A phenylalanine on one of the target's strands sits at the heart of this binding site, touched by both a strand and a helix of the binder. The target is a glycosyltransferase family 4 protein from Bacteroides thetaiotaomicron, possibly a single domain of it, and the binder is a 68-residue minibinder. All structures and binding effects described here are computed, and experiments would be needed to confirm them.

Target sequence: MCFEKGISKYIDFIGVSNQVENYLLRSDIFMLPSRDEGFPISILEAMRAGLPIISTNIAGIPEMVFSGINGIVISPCLEDIYDILCHIESYNWSAMGKLSYELYQQKFTLDSMIESYANILNAI

Starting binder sequence: SRSRYRIVVQLLLFPGISERGREIARKAGLSFSPAYLERLAEAERNPRLRDQYRFEAEVEEIVLRIFN

Predicted starting complex, target first:
Amino acid sequence: MCFEKGISKYIDFIGVSNQVENYLLRSDIFMLPSRDEGFPISILEAMRAGLPIISTNIAGIPEMVFSGINGIVISPCLEDIYDILCHIESYNWSAMGKLSYELYQQKFTLDSMIESYANILNAI
Amino acid sequence: SRSRYRIVVQLLLFPGISERGREIARKAGLSFSPAYLERLAEAERNPRLRDQYRFEAEVEEIVLRIFN
């Protein structure tokens, strides 16, 4: 989308059909301010890229983003979106990004999913 | 320097929904295709998408106000 490239040097807006990898590589923070969801694969892609996540406490997002650890989880309301953006400098985003990558490696690779399934069977 | 961070914001419908976003793009010499403008009009008329569309337009407005 042509306006995405020319709007701001601090912000990229992308849609669901964009190939996100190039945007993730040049970004410090991934934000998904959703009110309507499933299990957003783009959050997994951002975690794999080592990005901290700003997102909302809906659907499967709390299974991927743990507030204060690998990102910040807010309510899907305009007040919380405004507040987190006004205080963007209050967080160690780099440290949270490292934790996103570690969580991705622990929970969301094929090998980690197989190990988690085996552990559940052993606990039963 | 408003922010030392570059933020990628994913919108589930499509970017450029807000009037502020469209105005900034015009000032930067970007244009909107007729197909894109038709997608905007369809999203406004679709009740299943309208809440998400309007929310995302307000989010885009807020982000652009803070960082532009």
């Amino acid at each position: 989308m042509c306006f995405e490239k020319g709007i701001s040097k601090y912000i990229d807006f992308i849609g669901v059909s964009n190939q996100v990898e190039n945007y993730l590589l040049r970004s410090d923070i991934f934000m998904l301010p959703s009110r309507d969801e499933g299990f957003p694969i783009s959050i997994l892609e951002a975690m794999r890229a080592g990005l901290p996540i700003i997102s909302t406490n809906i659907a499967g997002i709390p299974e991927m983003v743990f507030s204060g650890i690998n990102g910040i989880v807010i309510s899907p309301c305009l007040e919380d979106i405004y507040d987190i953006l006004c205080h963007i400098e209050s967080y160690n985003w780099s440290a949270m990004g490292k934790l996103s990558y570690e969580l991705y490696q622990q929970k969301f690779t094929l090998d980690s999913m197989i190990e988690s399934y085996a552990n559940i069977l052993n606990a039963i | 320097s408003r922010s030392r961070y570059r933020i990628v914001v994913q919108l589930l419908l499509f970017p450029g929904i807000s009037e502020r976003g469209r105005e900034i793009a015009r000032k930067a010499g970007l244009s909107f295709s007729p197909a894109y403008l038709e997608r905007l009009a369809e999203a406004e008329r679709n009740p299943r998408l309208r809440d998400q569309y309007r929310f995302e337009a307000e989010v885009e407005e807020i982000v652009l106000r803070i960082f532009n």

The binder's strand, residues 6 to 11, makes backbone hydrogen bonds with target Tyr10, Asp12 and Ile14 on one side and Asp28, Ile29 and Met31 on the other. Its third helix covers a largely hydrophobic target surface that includes the central Phe13. Each variant introduces substitutions into the running best, initially this starting binder.

## Variant 1: Val63Met

Val63, on the third helix, rests against target Ile11, Phe13 and Leu85. With methionine, predicted binding is weaker. The longer side chain keeps these neighbours and reaches target Met31, but binder Ile7 loses contact with target Ile11, which may indicate crowding.

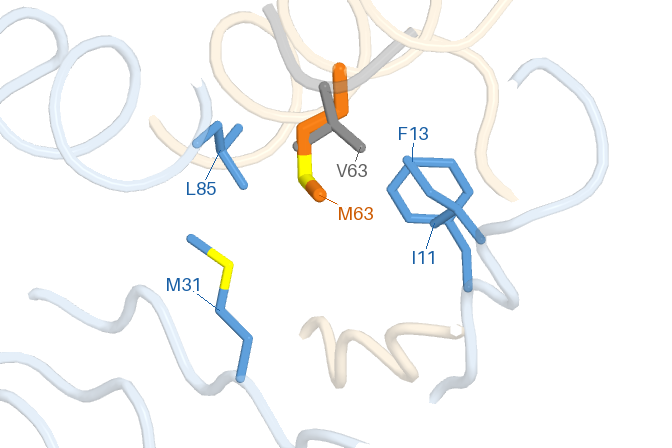
Val63Met, with the old side chain in gray, the new one in orange, and target Ile11, Phe13, Met31 and Leu85 in blue. These views use one predicted model apiece and draw its polar contacts as dashes; some don't hold up in repeat predictions, and the text doesn't count them.

## Variant 2: Val9Tyr + Leu30Val

Strand residue Val9 lies against target Phe13, Met31 and Pro33, while loop residue Leu30 touches target Cys2. The variant comes out far behind in the prediction. It cannot be placed reliably on the target. Tyrosine may be too bulky for the valine's space, although the two effects are not separated.

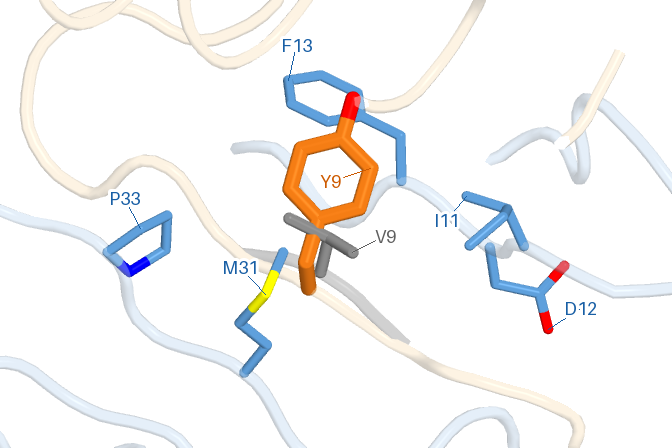
Val9Tyr among target Ile11, Phe13, Met31 and Pro33.

## Variant 3: Gln10Arg + Val63Ala

Gln10, on the strand, contacts target Ile14, Phe30 and Leu32 and hydrogen-bonds to Ser42 and the Gly15 backbone. Binder Val63 adjoins target Phe13. Predicted binding is weaker, and the bound arrangement becomes uncertain. Arginine could bring charge into a confined site, or alanine could leave a gap.

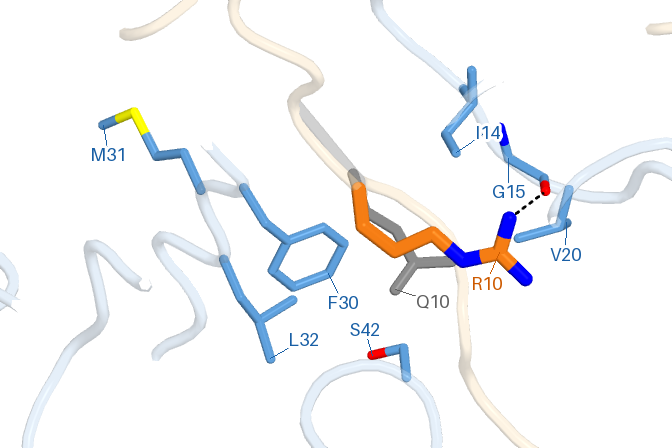
Gln10Arg with target Ile14, Gly15, Phe30, Leu32 and Ser42.

## Variant 4: Leu30Tyr

Leu30, the loop's contact with target Cys2, is replaced alone. Predicted binding is essentially unchanged, and the substitution is not kept. Tyrosine gives up Cys2 and only grazes target Lys5, suggesting that the original contact matters little.

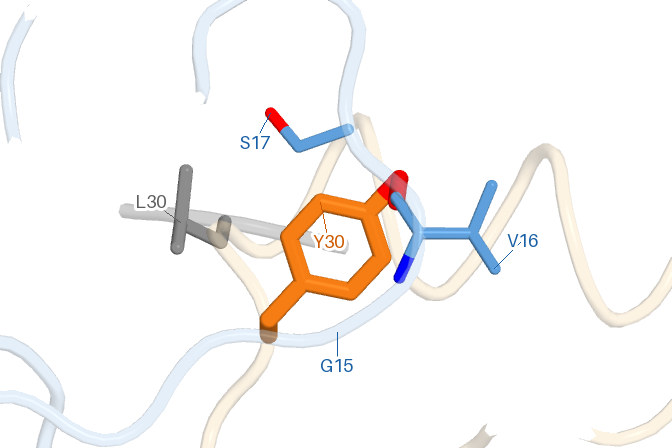
Leu30Tyr near target Gly15, Val16 and Ser17, with the old binder overlaid on the new pose.

## Variant 5: Gln10Leu + Phe55Lys

Gln10 bonds to target Gly15 and Ser42, and Phe55, on the third helix, nestles against target Arg35, Pro76, Cys77, Leu78 and Ile81. This pair comes out behind in the prediction. No dependable pose emerges. Leucine cannot form glutamine's side-chain hydrogen bonds and lysine suits a mostly nonpolar pocket poorly, so either could be responsible.

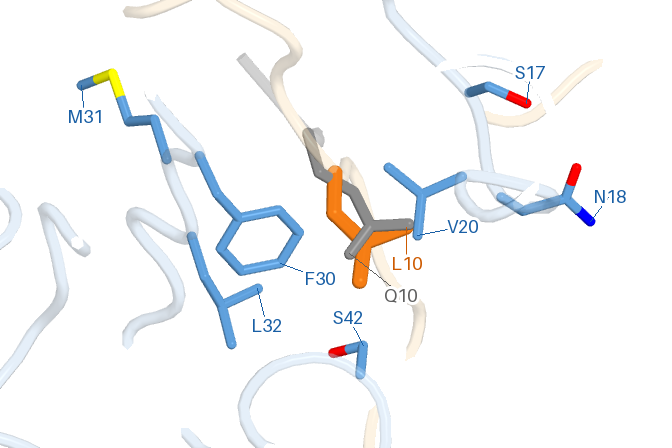
Gln10Leu with target Val20, Phe30, Leu32 and Ser42.

## Variant 6: Leu13Phe + Gln52Asn

Loop residue Leu13 has no persistent target contact, and Gln52, on the third helix, only brushes target Ser34 and Asp36. Predicted binding is stronger, making this the running best. The new phenylalanine also lacks a steady partner, whereas Asn52 settles against target Arg35 and Asp36 and hydrogen-bonds to the Arg35 backbone. The shorter amide may fit this loop better, though the pair alone cannot establish that.

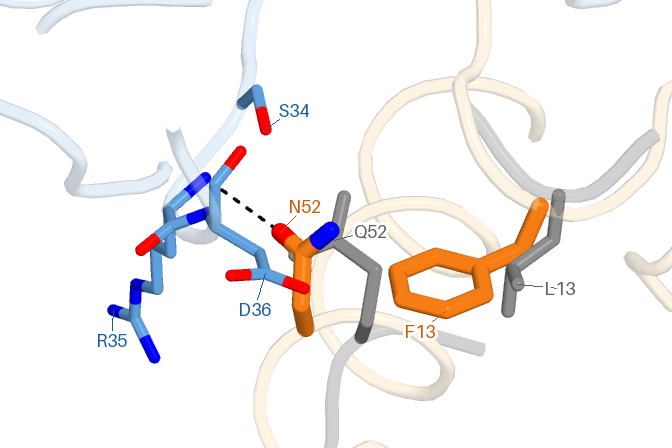
Gln52Asn and Leu13Phe, shown with target Ser34, Arg35 and Asp36.

## Variant 7: Glu56Tyr

Glu56, on the third helix, makes marginal contact with target Ser34. Tyrosine comes out behind in the prediction. It gains a hydrogen bond to Ser34, but the salt bridge between binder Asp51 and target Arg35 disappears, perhaps because the ring disturbs the local fit.

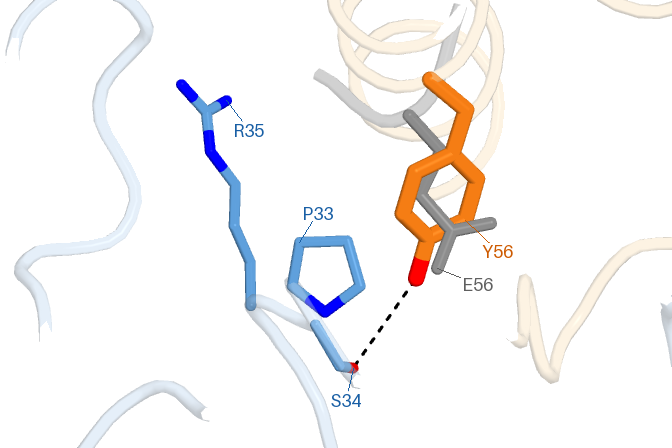
Glu56Tyr beside target Pro33, Ser34 and Arg35.

## Variant 8: Pro15Lys

In the running best, loop residue Pro15 skims target Ile14 and Gly15. Predicted binding is weaker with lysine. It finds no lasting partner, and binder Asp51 again loses its bridge to target Arg35. Proline's rigidity may help shape the loop after the strand.

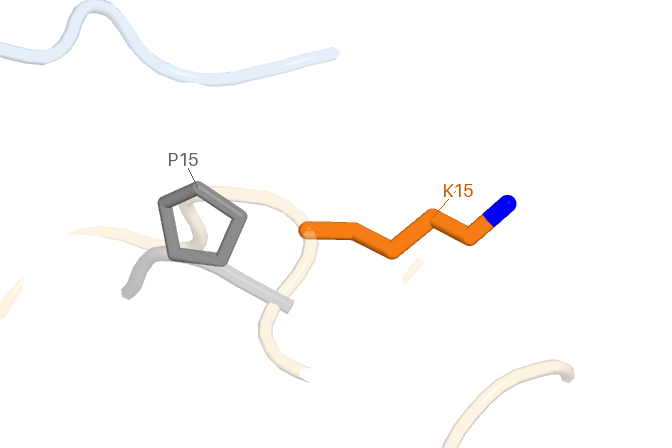
Pro15Lys, with the old binder overlaid on the new pose and no target residue near enough to draw.

## Variant 9: Ser3Thr + Glu56Gln

Ser3, in the N-terminal loop, lightly touches target Tyr10, Ile88 and Glu89, as Glu56 does target Ser34. The pair comes out ahead in the prediction and is carried forward. Thr3 leans on target Tyr10 and hydrogen-bonds to Glu89, while binder Gln56 bonds to the backbone of target Pro33. Threonine adds a methyl group for packing and glutamine supplies a hydrogen-bond donor, so either or both may help.

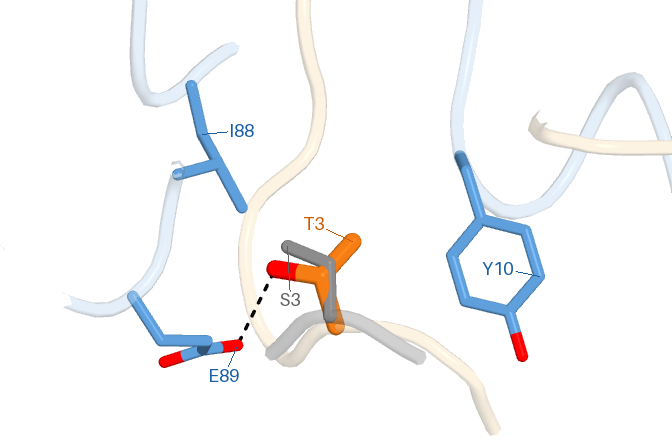
Ser3Thr with target Tyr10, Ile88 and Glu89.

## Variant 10: Gln10Thr + Arg48Lys

Gln10 reaches target Gly15 and Ser42, whereas loop residue Arg48 only grazes target Asp36. Predicted binding is much weaker. Lys48 remains peripheral, and Thr10 preserves the strand pairing and nonpolar contacts but loses the hydrogen bonds to target Gly15 and Ser42. Threonine's short reach is the likelier cause, though it is not tested alone.

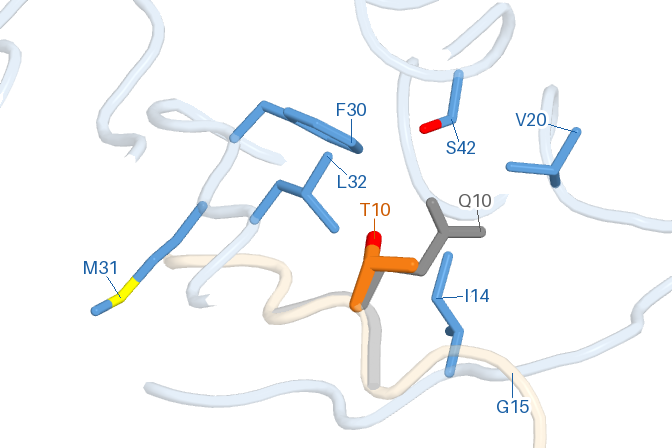
Gln10Thr among target Ile14, Gly15, Phe30, Leu32 and Ser42.

## Variant 11: Tyr5Trp + Arg6Asp

Tyr5, just before the strand, contacts target Asp28, Ile29, Glu89 and Trp93. Binder Arg6 forms a salt bridge with target Asp12 and lies along Lys9, Tyr10 and Arg26. In the prediction, the variant comes out behind. Asp6 loses that bridge and puts negative charge near target Asp28. Trp5 pairs its backbone with target Ser8 and Tyr10, while binder Thr3 loses its contacts. Charge repulsion and a rearranged N-terminus are both plausible costs.

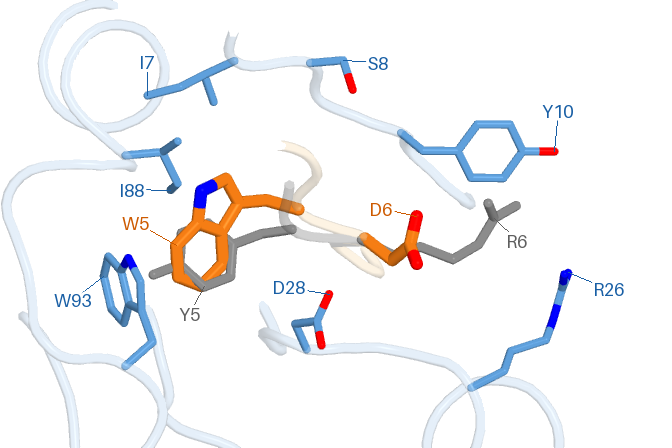
Tyr5Trp and Arg6Asp with target Ser8, Tyr10, Arg26, Asp28 and Trp93.

## Variant 12: Asp51Ser + Glu60Ser

On the third helix, Asp51 pairs with target Arg35 and Glu60 rests on target Phe13. With serine at both positions, predicted binding is weaker. Ser60 still touches its neighbour, and Ser51 replaces the salt bridge with a hydrogen bond. The lost charge pairing or the smaller packing surface could explain the result.

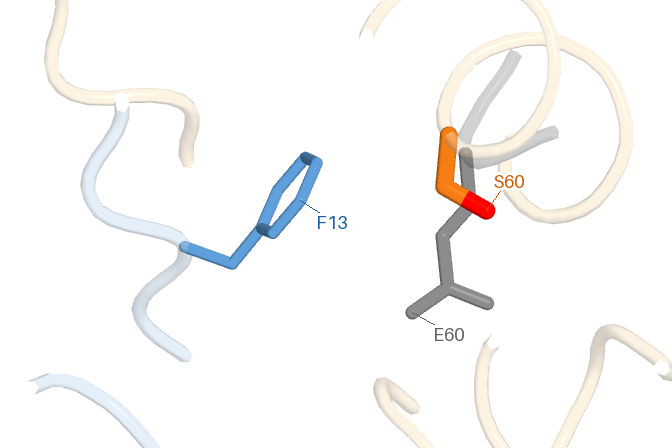
Glu60Ser beside target Phe13.

## Variant 13: Arg4Met + Phe55Gln

Loop residue Arg4 forms a salt bridge with target Glu89, and binder Phe55 fills the pocket between target Pro33 to Arg35 and Pro76 to Ile81. This variant comes out far behind in the prediction. The binder shifts, with Met4 against target Tyr10 and Gln55 scarcely reaching target Arg35. Emptying the pocket and breaking the bridge may both contribute.

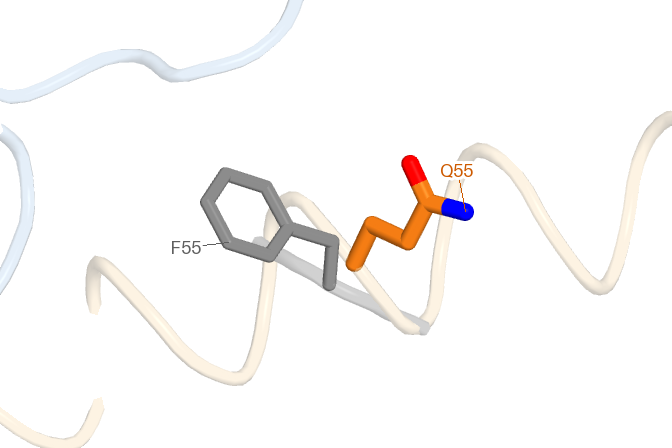
Phe55Gln, with the old binder superposed on the new pose and no target residue within drawing range.

## Variant 14: Thr3Val + Phe55Met

Thr3 engages target Tyr10 and Glu89, and binder Phe55 occupies the pocket beside target Leu78. Predicted binding is much weaker. The pose moves again, leaving only faint contacts from Val3 to target Glu89 and from Met55 to target Arg35. Valine lacks threonine's hydroxyl, but the recurring shift suggests that the pocket prefers a rigid ring even to a flexible hydrophobic chain.

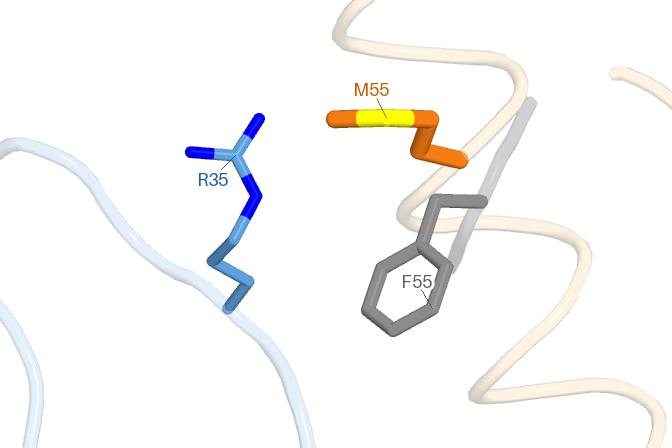
Phe55Met near target Arg35, with the old binder overlaid on the new pose.

## Variant 15: Asn52Gln

Asn52, which hydrogen-bonds to target Ser34 and the Arg35 backbone, reverts to glutamine. The reversion comes out behind in the prediction, supporting a contribution from asparagine in variant 6. Gln52 keeps those bonds and adds another to target Asp36, so local bonding does not explain the result. Binder Phe14 loses contact with target Phe3 and Ile14, a possible indirect cost.

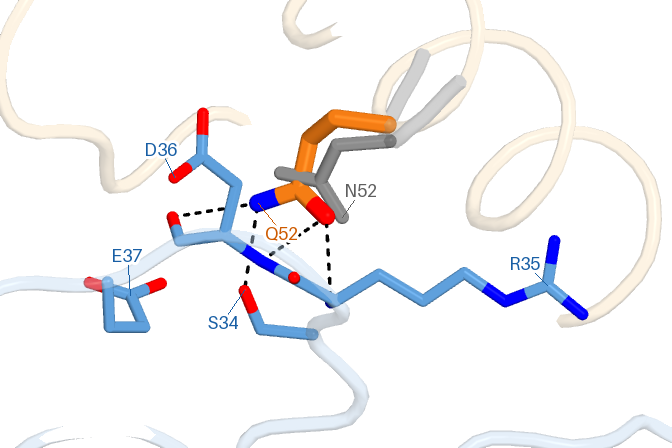
Asn52Gln with target Ser34, Arg35, Asp36 and Glu37.

## Variant 16: Leu30Phe

Loop residue Leu30 still touches target Cys2. With phenylalanine, predicted binding is stronger, and the variant becomes the running best. The new ring has no consistent target contact, so the interface does not explain the gain.

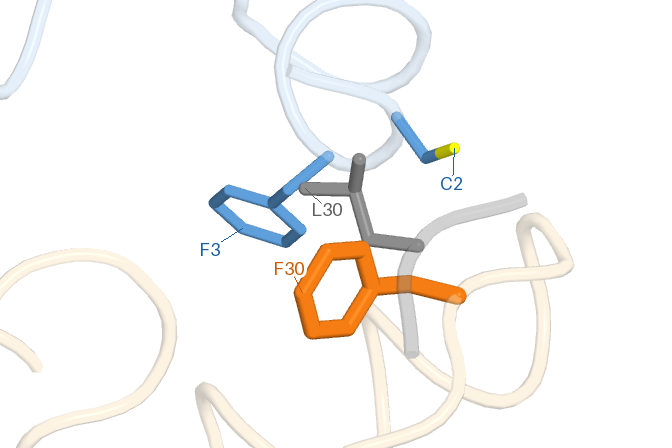
Leu30Phe, shown with target Cys2 and Phe3.

## What the predictions favor

The best design overall carries Ser3Thr + Leu13Phe + Leu30Phe + Gln52Asn + Glu56Gln. Its interface is modelled with confidence, and its predicted binding is much stronger than that of the starting binder.

Final binder sequence: SRTRYRIVVQLLFFPGISERGREIARKAGFSFSPAYLERLAEAERNPRLRDNYRFQAEVEEIVLRIFN

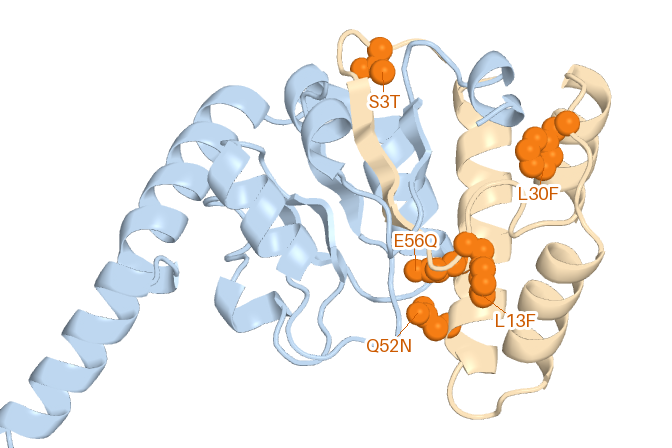
The final complex, with the target in pale blue, the binder in pale orange and the substituted side chains as orange spheres.

The predictions favor a binder strand paired with the target along both edges, with arginine at position 6 facing target Asp12, a compact hydrophobic residue at 9, and glutamine at 10 reaching target Gly15 and Ser42. On the third helix they favor phenylalanine at 55 and valine at 63, within a nonpolar face covering target Phe13, Leu78 and Leu85.

Around this core, the preferred binder has aspartate at 51, asparagine at 52 and glutamine at 56 for the target's Pro33 to Asp36 loop, with threonine at 3 and arginine at 4 for target Glu89. Proline at 15 and phenylalanine at 30 are also favored despite little direct contact.

The predictions disfavor extra bulk at 9 or 63, tyrosine at 56, negative charge at 6, and replacement of binder Gln10 or Phe55. Many of these preferences, including those at 10 and 55, rest on paired substitutions and remain inferences.